# Minibinder replacements against an Actinomycetes alpha/beta hydrolase fold protein

The target was an alpha/beta hydrolase fold domain-containing protein from Actinomycetes.

Target sequence: MVAVVGESAGAGLAGALRVRAREQNLPMPAAGVLFSPYADLTLSGASMTTKIAVDPSFTPDAIALRAKDYTGAADPADPLISPVFANLRGLPPLLIQAGSNELLLDDAVRLAARAAADDVPVTLEVTPGVPHLFQAFAPMLDEGEAALSRVTAFLHAAFTLPPRTRTTARPHPDNVEPNG

Starting binder sequence: LKVKRLRVKISRDPDGKLKQEIVDEEDIADVDDPIAALQAIFDDGGDYVDDDGNIYFDLYVVSN

Structure prediction before any mutation:
Amino acid sequence: MVAVVGESAGAGLAGALRVRAREQNLPMPAAGVLFSPYADLTLSGASMTTKIAVDPSFTPDAIALRAKDYTGAADPADPLISPVFANLRGLPPLLIQAGSNELLLDDAVRLAARAAADDVPVTLEVTPGVPHLFQAFAPMLDEGEAALSRVTAFLHAAFTLPPRTRTTARPHPDNVEPNG
Amino acid sequence: LKVKRLRVKISRDPDGKLKQEIVDEEDIADVDDPIAALQAIFDDGGDYVDDDGNIYFDLYVVSN
């Protein structure tokens, strides 16, 4: 069993990898872990304004320049690059982690809300007072180590569960809730 | 835990639409300590834009 892990811009691709895993002859993921996702290239999250004074990693102008590089002539709301606008139904369980002191905070919050609306099992963990990708400081930052410890517990549970294609909940697969 | 990096290329077709494809993979960790395996993700250099404007991101496949 495998899980897909993405950080920042790579975290936005977790949903798409399920389809691409089949195209690239990769195993289907049992779970996804998203660190500080960059999930809305329209930059419409409120934290882009409210967290300017506390984000030590980025300015709004730096984020906007990166978003322009990614979108070029394409629509910034394209769900392949801005998964807050995607249909996430059928994705494996997600764990999303973000710090409260990042411009991208509301990308994480809104992505979790999108996942929940599409009946994806989702856990959102917001750690107060820490910045973008705070897990990178894990040896020196207790919050980072604690966050990674929770990731290991999540992955352990995902790797010990039956494959998602099993029909263990009902005697008949045609009463599966998402595809009714 | 084993950690494999997948490099995803994002390019534009002639209509300007984004296309994503996996273009490389590399094993970056195979260690018993799961926190150490996950920390390898944050030590690894990731995104980059080439001279043609293609963007490269890294995704990670984690397995036991």
């Amino acid at each position: 069993m495998v899980a897909v892990v993405g950080e920042s811009a790579g975290a936005g691709l977790a949903g798409a990898l399920r389809v691409r895993a089949r195209e690239q002859n990769l195993p289907m993921p049992a779970a996804g872990v998203l660190f500080s996702p960059y999930a809305d290239l329209t930059l419409s999250g409120a934290s882009m304004t409210t967290k300017i004074a506390v984000d030590p990693s980025f300015t709004p102008d730096a984020i906007a320049l990166r978003a322009k590089d990614y979108t070029g002539a394409a629509d910034p709301a394209d769900p392949l690059i801005s998964p807050v606008f995607a249909n996430l139904r059928g994705l494996p369980p997600l764990l999303i982690q973000a710090g409260s002191n990042e411009l991208l905070l509301d990308d994480a919050v809104r992505l979790a809300a999108r996942a929940a609306a599409d009946d994806v099992p989702v856990t959102l963990e917001v750690t107060p007072g820490v910045p973008h990708l705070f897990q990178a400081f894990a040896p020196m930052l207790d919050e980072g180590e604690a966050a990674l410890s929770r990731v290991t517990a999540f992955l352990h549970a995902a790797f010990t569960l039956p494959p998602r294609t099993r029909t263990t909940a009902r005697p008949h697969p045609d009463n599966v809730e998402p595809n009714g | 835990l084993k950690v494999k990096r997948l490099r995803v290329k994002i390019s534009r077709d002639p209509d300007g639409k984004l296309k994503q494809e996996i273009v490389d993979e590399e094993d970056i960790a195979d260690v018993d300590d799961p926190i150490a395996a996950l920390q390898a993700i944050f030590d690894d250099g990731g995104d980059y834009v080439d001279d043609d404007g293609n963007i490269y991101f890294d995704l990670y496949v984690v397995s036991n």

Nothing was measured experimentally; all structures and binding effects were predicted by computation.

## Round 1: F42S

The binder replacement F42S made predicted binding weaker. From the binder's helix, F42 had rested against target F35, Q135 and A136. Serine kept A136 and hydrogen-bonded to target E7, but lost the other partners, and several contacts shifted elsewhere. A small polar group probably could not make up for the ring's packing. The starting design remained the template, the best design so far and the basis for the next round.

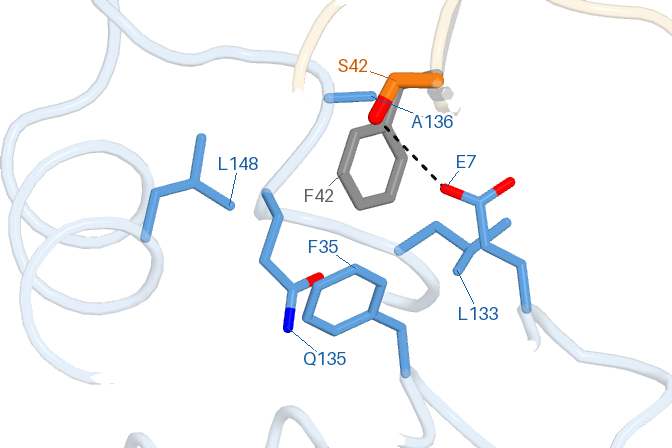
Binder F42S near target E7, F35, Q135 and A136, with the old side chain gray, the new one orange and target residues blue. The close-ups each come from a single predicted structure, whose polar contacts are dashed; the text counts only contacts that most of the models share.

## Round 2: K19E

With K19E, computed binding stayed about level. Neither lysine nor glutamate at this position in the binder's second strand made a lasting contact with the target, which may explain why reversing the charge mattered so little. The template kept K19.

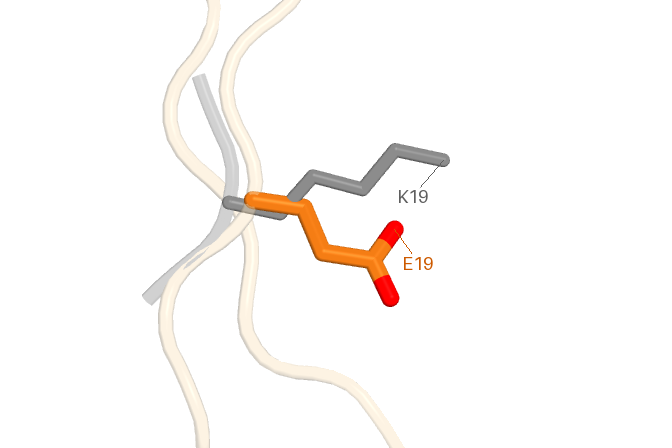
Binder K19E, with no target residue close enough to be drawn.

## Round 3: Q20L

Q20L was predicted to be tolerated, without an advantage. The second-strand glutamine had both touched and hydrogen-bonded to target R20. Leucine gave up that bond, but lay against target L13, R20 and Q24 and made a backbone hydrogen bond to Q24. The gains and the loss plausibly balanced, and the replacement was not adopted.

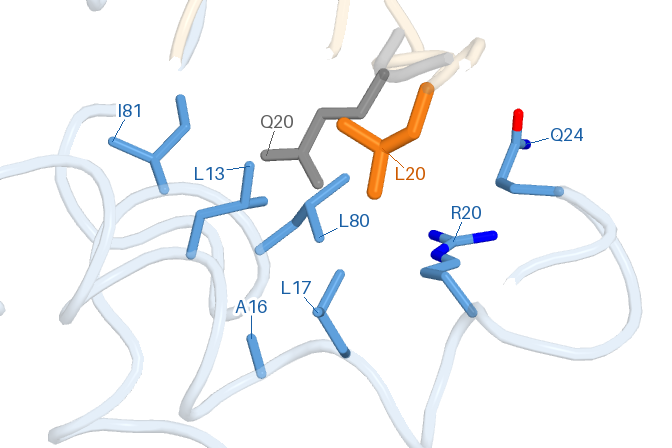
Binder Q20L beside target L13, R20 and Q24.

## Round 4: L38F and V62A

Together, L38F and V62A scored below the template and were dropped. In the binder's helix, F38 kept target L148 and V151 and added F35 and L155. In its fourth strand, A62 retained the backbone hydrogen bond with target A3 but no longer reached V5. Binder I35 and Q39 also lost target S149 and A138, respectively. Either crowding by the ring or the loss of valine's packing could have been responsible.

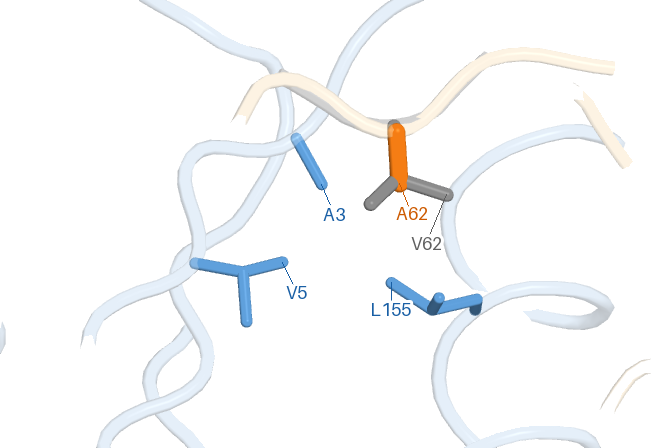
Binder V62A with target A3, V5 and L155.

## Round 5: S63V

Computed binding went down with S63V. At the end of the fourth strand, serine had only grazed target M1, V2 and F159. Valine settled against target V2, and binder N64 gained a backbone hydrogen bond with target M1, while binder Q39 lost target A138. These contacts did not readily explain the decline. S63 stayed.

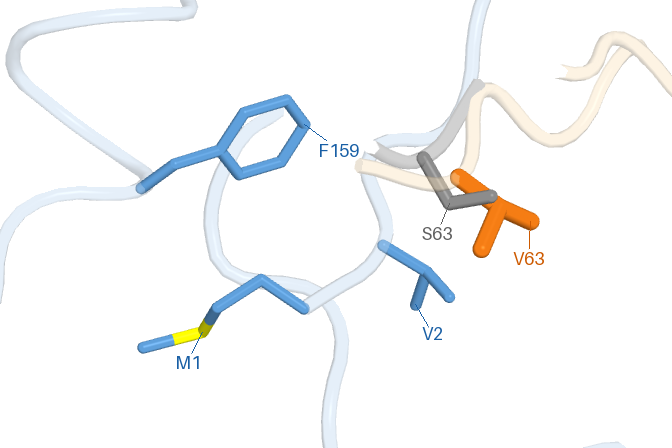
Binder S63V next to target M1, V2 and F159.

## Round 6: I41W and N64R

The combination of I41W and N64R was predicted to be damaging. Tryptophan in the helix kept isoleucine's contact with target V5 and added F35, while the terminal arginine met target F159, as asparagine had. Binder L1 gained target L155, H156 and F159, but binder L59 lost target L17 and binder V62 lost target V5. The added bulk may have disturbed the fourth strand's fit, though neither replacement was tested alone. Both were discarded.

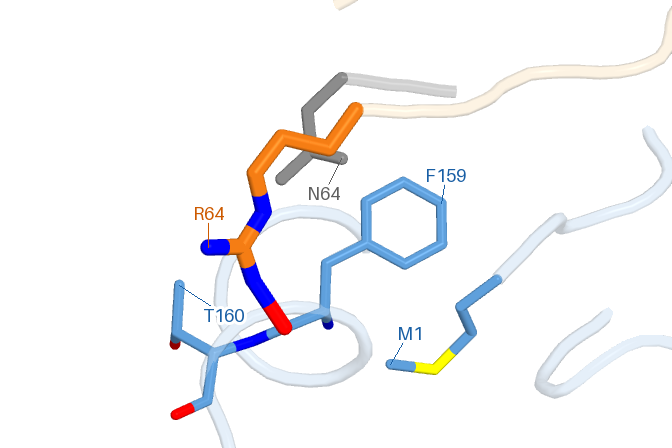
Binder N64R near target M1, F159 and T160.

## Round 7: L38M and D58L

Pairing L38M with D58L left predicted binding essentially unchanged. Methionine preserved the helix contacts with target L148 and V151 and extended to L155, suggesting that a flexible hydrophobic chain also suited this patch. Fourth-strand position 58 only brushed target G10 with either side chain, and binder Q39 lost target A138. The template stood as before.

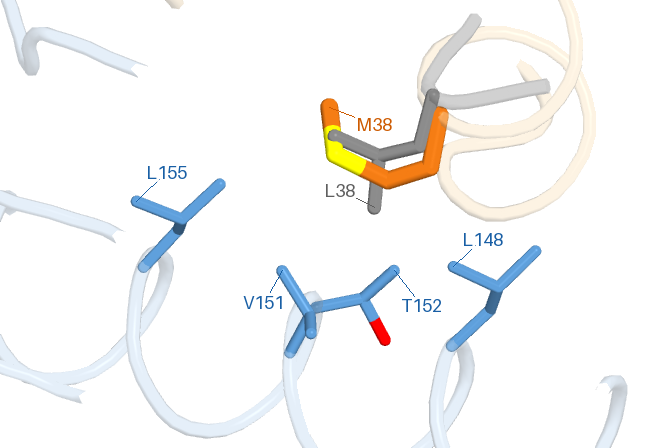
Binder L38M among target L148, V151, T152 and L155.

## Round 8: V61F

V61F was predicted to boost binding. Valine in the fourth strand had contacted only target V2, whereas phenylalanine spanned V2 and V4. Covering more of this nonpolar target strand probably outweighed the contacts that binder L59 lost with target G10 and L17. This variant became the template.

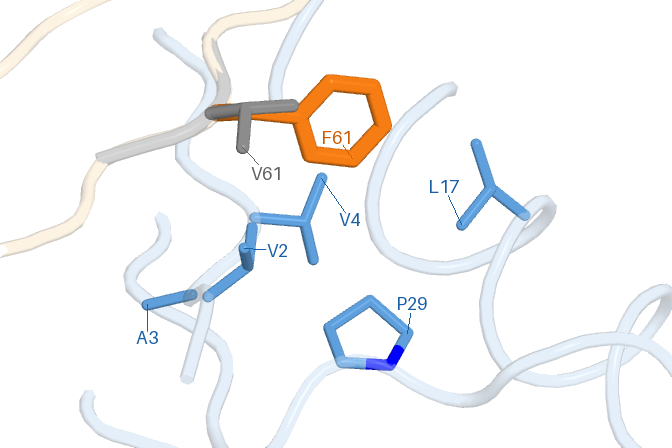
Binder V61F alongside target V2, V4, L17 and P29.

## Round 9: L59I and Y60F

Computed binding went up with L59I and Y60F, and both entered the template. In the fourth strand, I59 kept leucine's contacts with target L13 and A14 and added G10. Binder F60, like tyrosine, lay against target V5 and shared a backbone hydrogen bond with it. Elsewhere, binder Q20 gained target L13 and binder F57 gained target R66. Removing a hydroxyl beside a nonpolar surface may have helped, but this round did not separate the replacements.

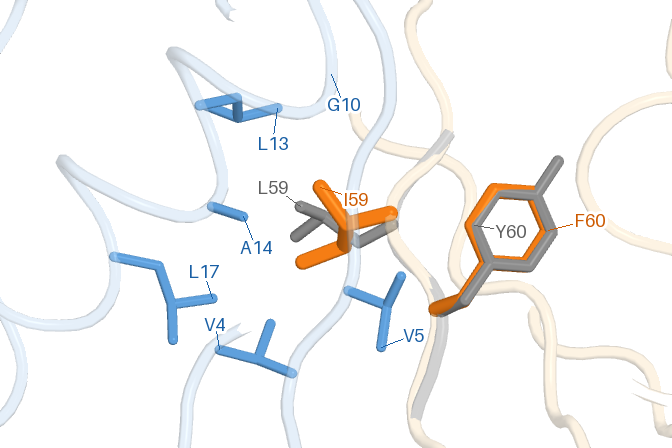
Binder L59I and Y60F with target V5, G10, L13 and A14.

## Round 10: R12K and F42Q

R12K with F42Q was predicted to diminish binding, so the template was retained. In the first strand, lysine kept arginine's contact with target G72 but lost its hydrogen bond to the target D69 backbone. Binder Q42 still touched target Q135 and A136 and bonded to E7, but no longer reached F35. The resemblance to F42S suggested that this site preferred a hydrophobic ring, although R12K could have contributed.

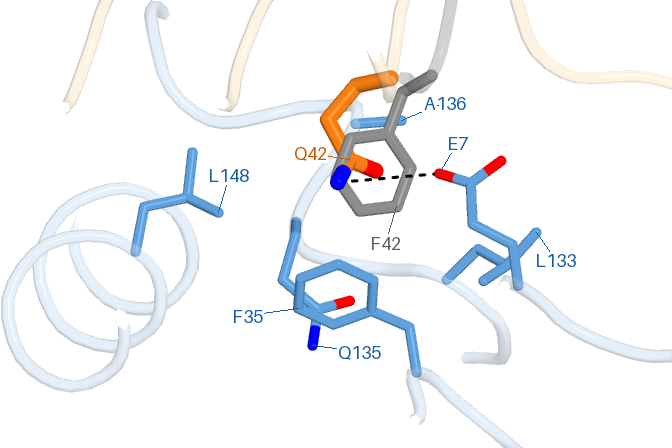
Binder F42Q near target E7, F35, Q135 and A136.

## Round 11: R12K and F57I

The variant carrying R12K and F57I scored above the template and replaced it. Here K12 preserved the hydrogen bond to the target D69 backbone and lost G72. In the fourth strand, I57 held on to target A9, L13 and Y70 while releasing R66, and binder Q20 lost target L13. These losses did not account for the gain. A compact branched chain may have fitted better at position 57, but its effect was not isolated.

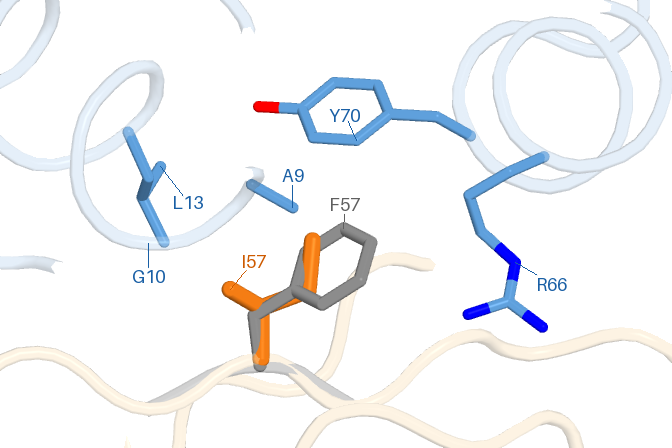
Binder F57I amid target A9, L13, R66 and Y70.

## Round 12: I55N and N64F

I55N and N64F scored about even with the template and were not carried forward. Fourth-strand I55 had leaned on target R66 and D69; asparagine hydrogen-bonded to R66 and the D69 backbone and touched Y70. Binder F64 added target L155 and H156 to the existing F159 contact. Among other shifts, binder K12 and V49 both lost target D69, possibly offsetting the new interactions.

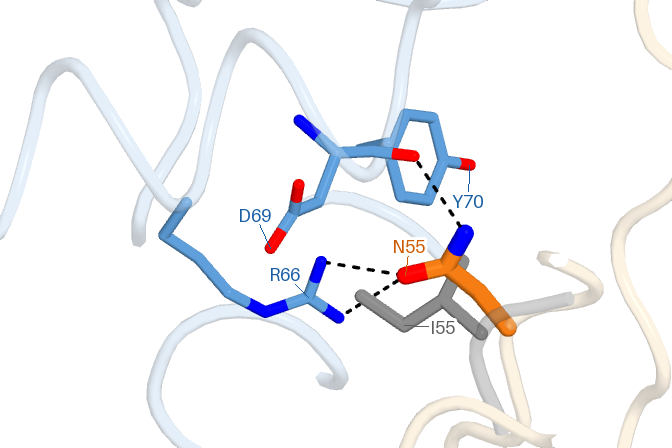
Binder I55N beside target R66, D69 and Y70.

## Round 13: G16F and F61L

Predicted binding was far weaker with G16F and F61L. Second-strand G16 had skimmed target A73 and A74, and binder F61 had covered target V2 and V4. The variant could not be placed reliably on the target, so its contacts were unknown. Replacing glycine with a bulky ring might have strained the binder, or leucine might have surrendered useful packing. Neither was kept.

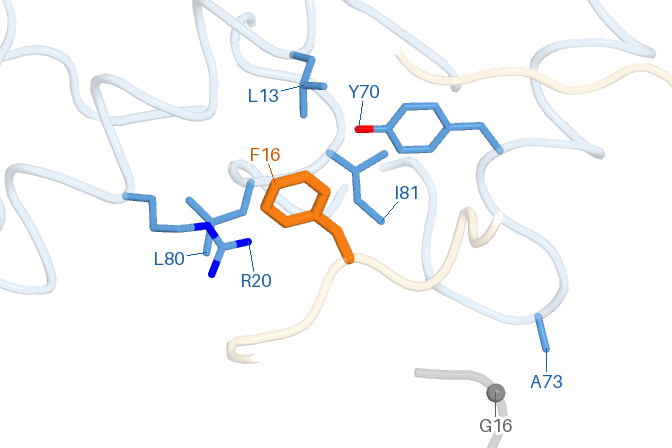
Binder G16F, with the variant laid onto the template's pose, near target Y70, A73, L80 and I81.

## Round 14: L18H and F60L

After L18H and F60L, computed binding went down sharply, and the pair was rejected. Second-strand L18 had nestled among target Y70, T71, A74 and I81, while binder F60 had paired with target V5. The variant bound in a different modelled pose, with H18 only marginally touching target T152 and L60 target E7. A more polar residue at 18, a smaller one at 60, or both may have undermined the original arrangement.

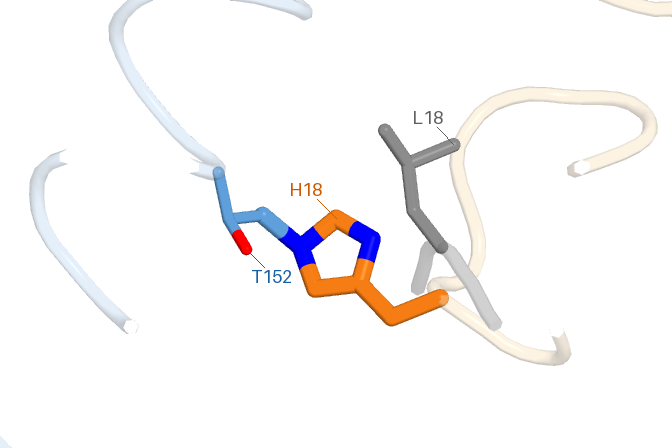
Binder L18H near target T152, with the old binder laid onto the new pose.

## Round 15: D43E and I59L

D43E and I59L were predicted to be neutral together, leaving the template in place. Binder loop position 43 had no persistent target contact with either acid. Binder L59 kept target L13 and A14 but lost G10. That leucine could return at little cost hinted that Y60F had mattered more in round 9, although the surrounding sequence differed.

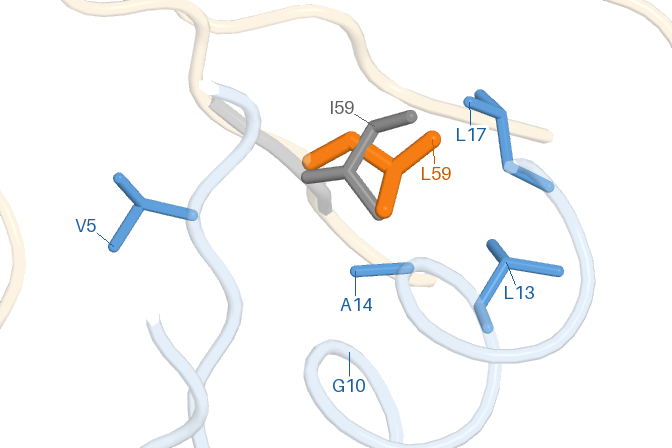
Binder I59L with target G10, L13, A14 and L17.

## The final design

The best design came from round 11 and carried R12K, F57I, L59I, Y60F and V61F. Its predicted binding was far stronger than the starting design's, and its interface was modelled with confidence.

Final binder sequence: LKVKRLRVKISKDPDGKLKQEIVDEEDIADVDDPIAALQAIFDDGGDYVDDDGNIYIDIFFVSN

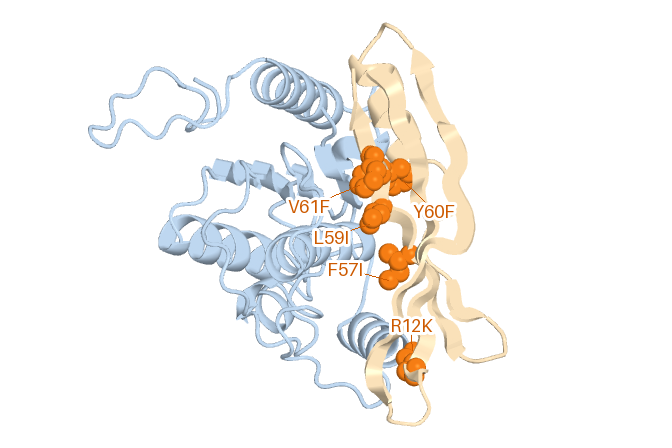
The whole final complex, with the target pale blue, the binder pale orange and side chains that differ from the start as orange spheres.

## What the predictions favored

The predictions favored a binder strand paired with the target's, through backbone hydrogen bonds from binder F60 and V62 to target V5 and A3. Hydrophobic side chains lined this fourth strand: an aromatic ring at 61 over target V2 and V4, another at 60 against V5, and aliphatic chains at 57 and 59 around target L13. Only V61F improved predicted binding as a lone replacement.

On the binder's helix, the preference was for phenylalanine at 42 against target F35, Q135 and A136, with leucine or methionine at 38 near target V151. Binder L18 supplied nonpolar packing around target Y70 and I81. Polar links ran from binder K12 to the target D69 backbone, from binder D47 to target R66 as a salt bridge, and from binder Q20 to target R20, though leucine was tolerated there.

The predictions argued against trading the ring at binder position 42 for a hydrogen bond to target E7, and against S63V. The pairs G16F with F61L and L18H with F60L were the most damaging, while L38F with V62A and I41W with N64R also lowered computed binding. Additional contacts alone were a poor guide to stronger predicted binding.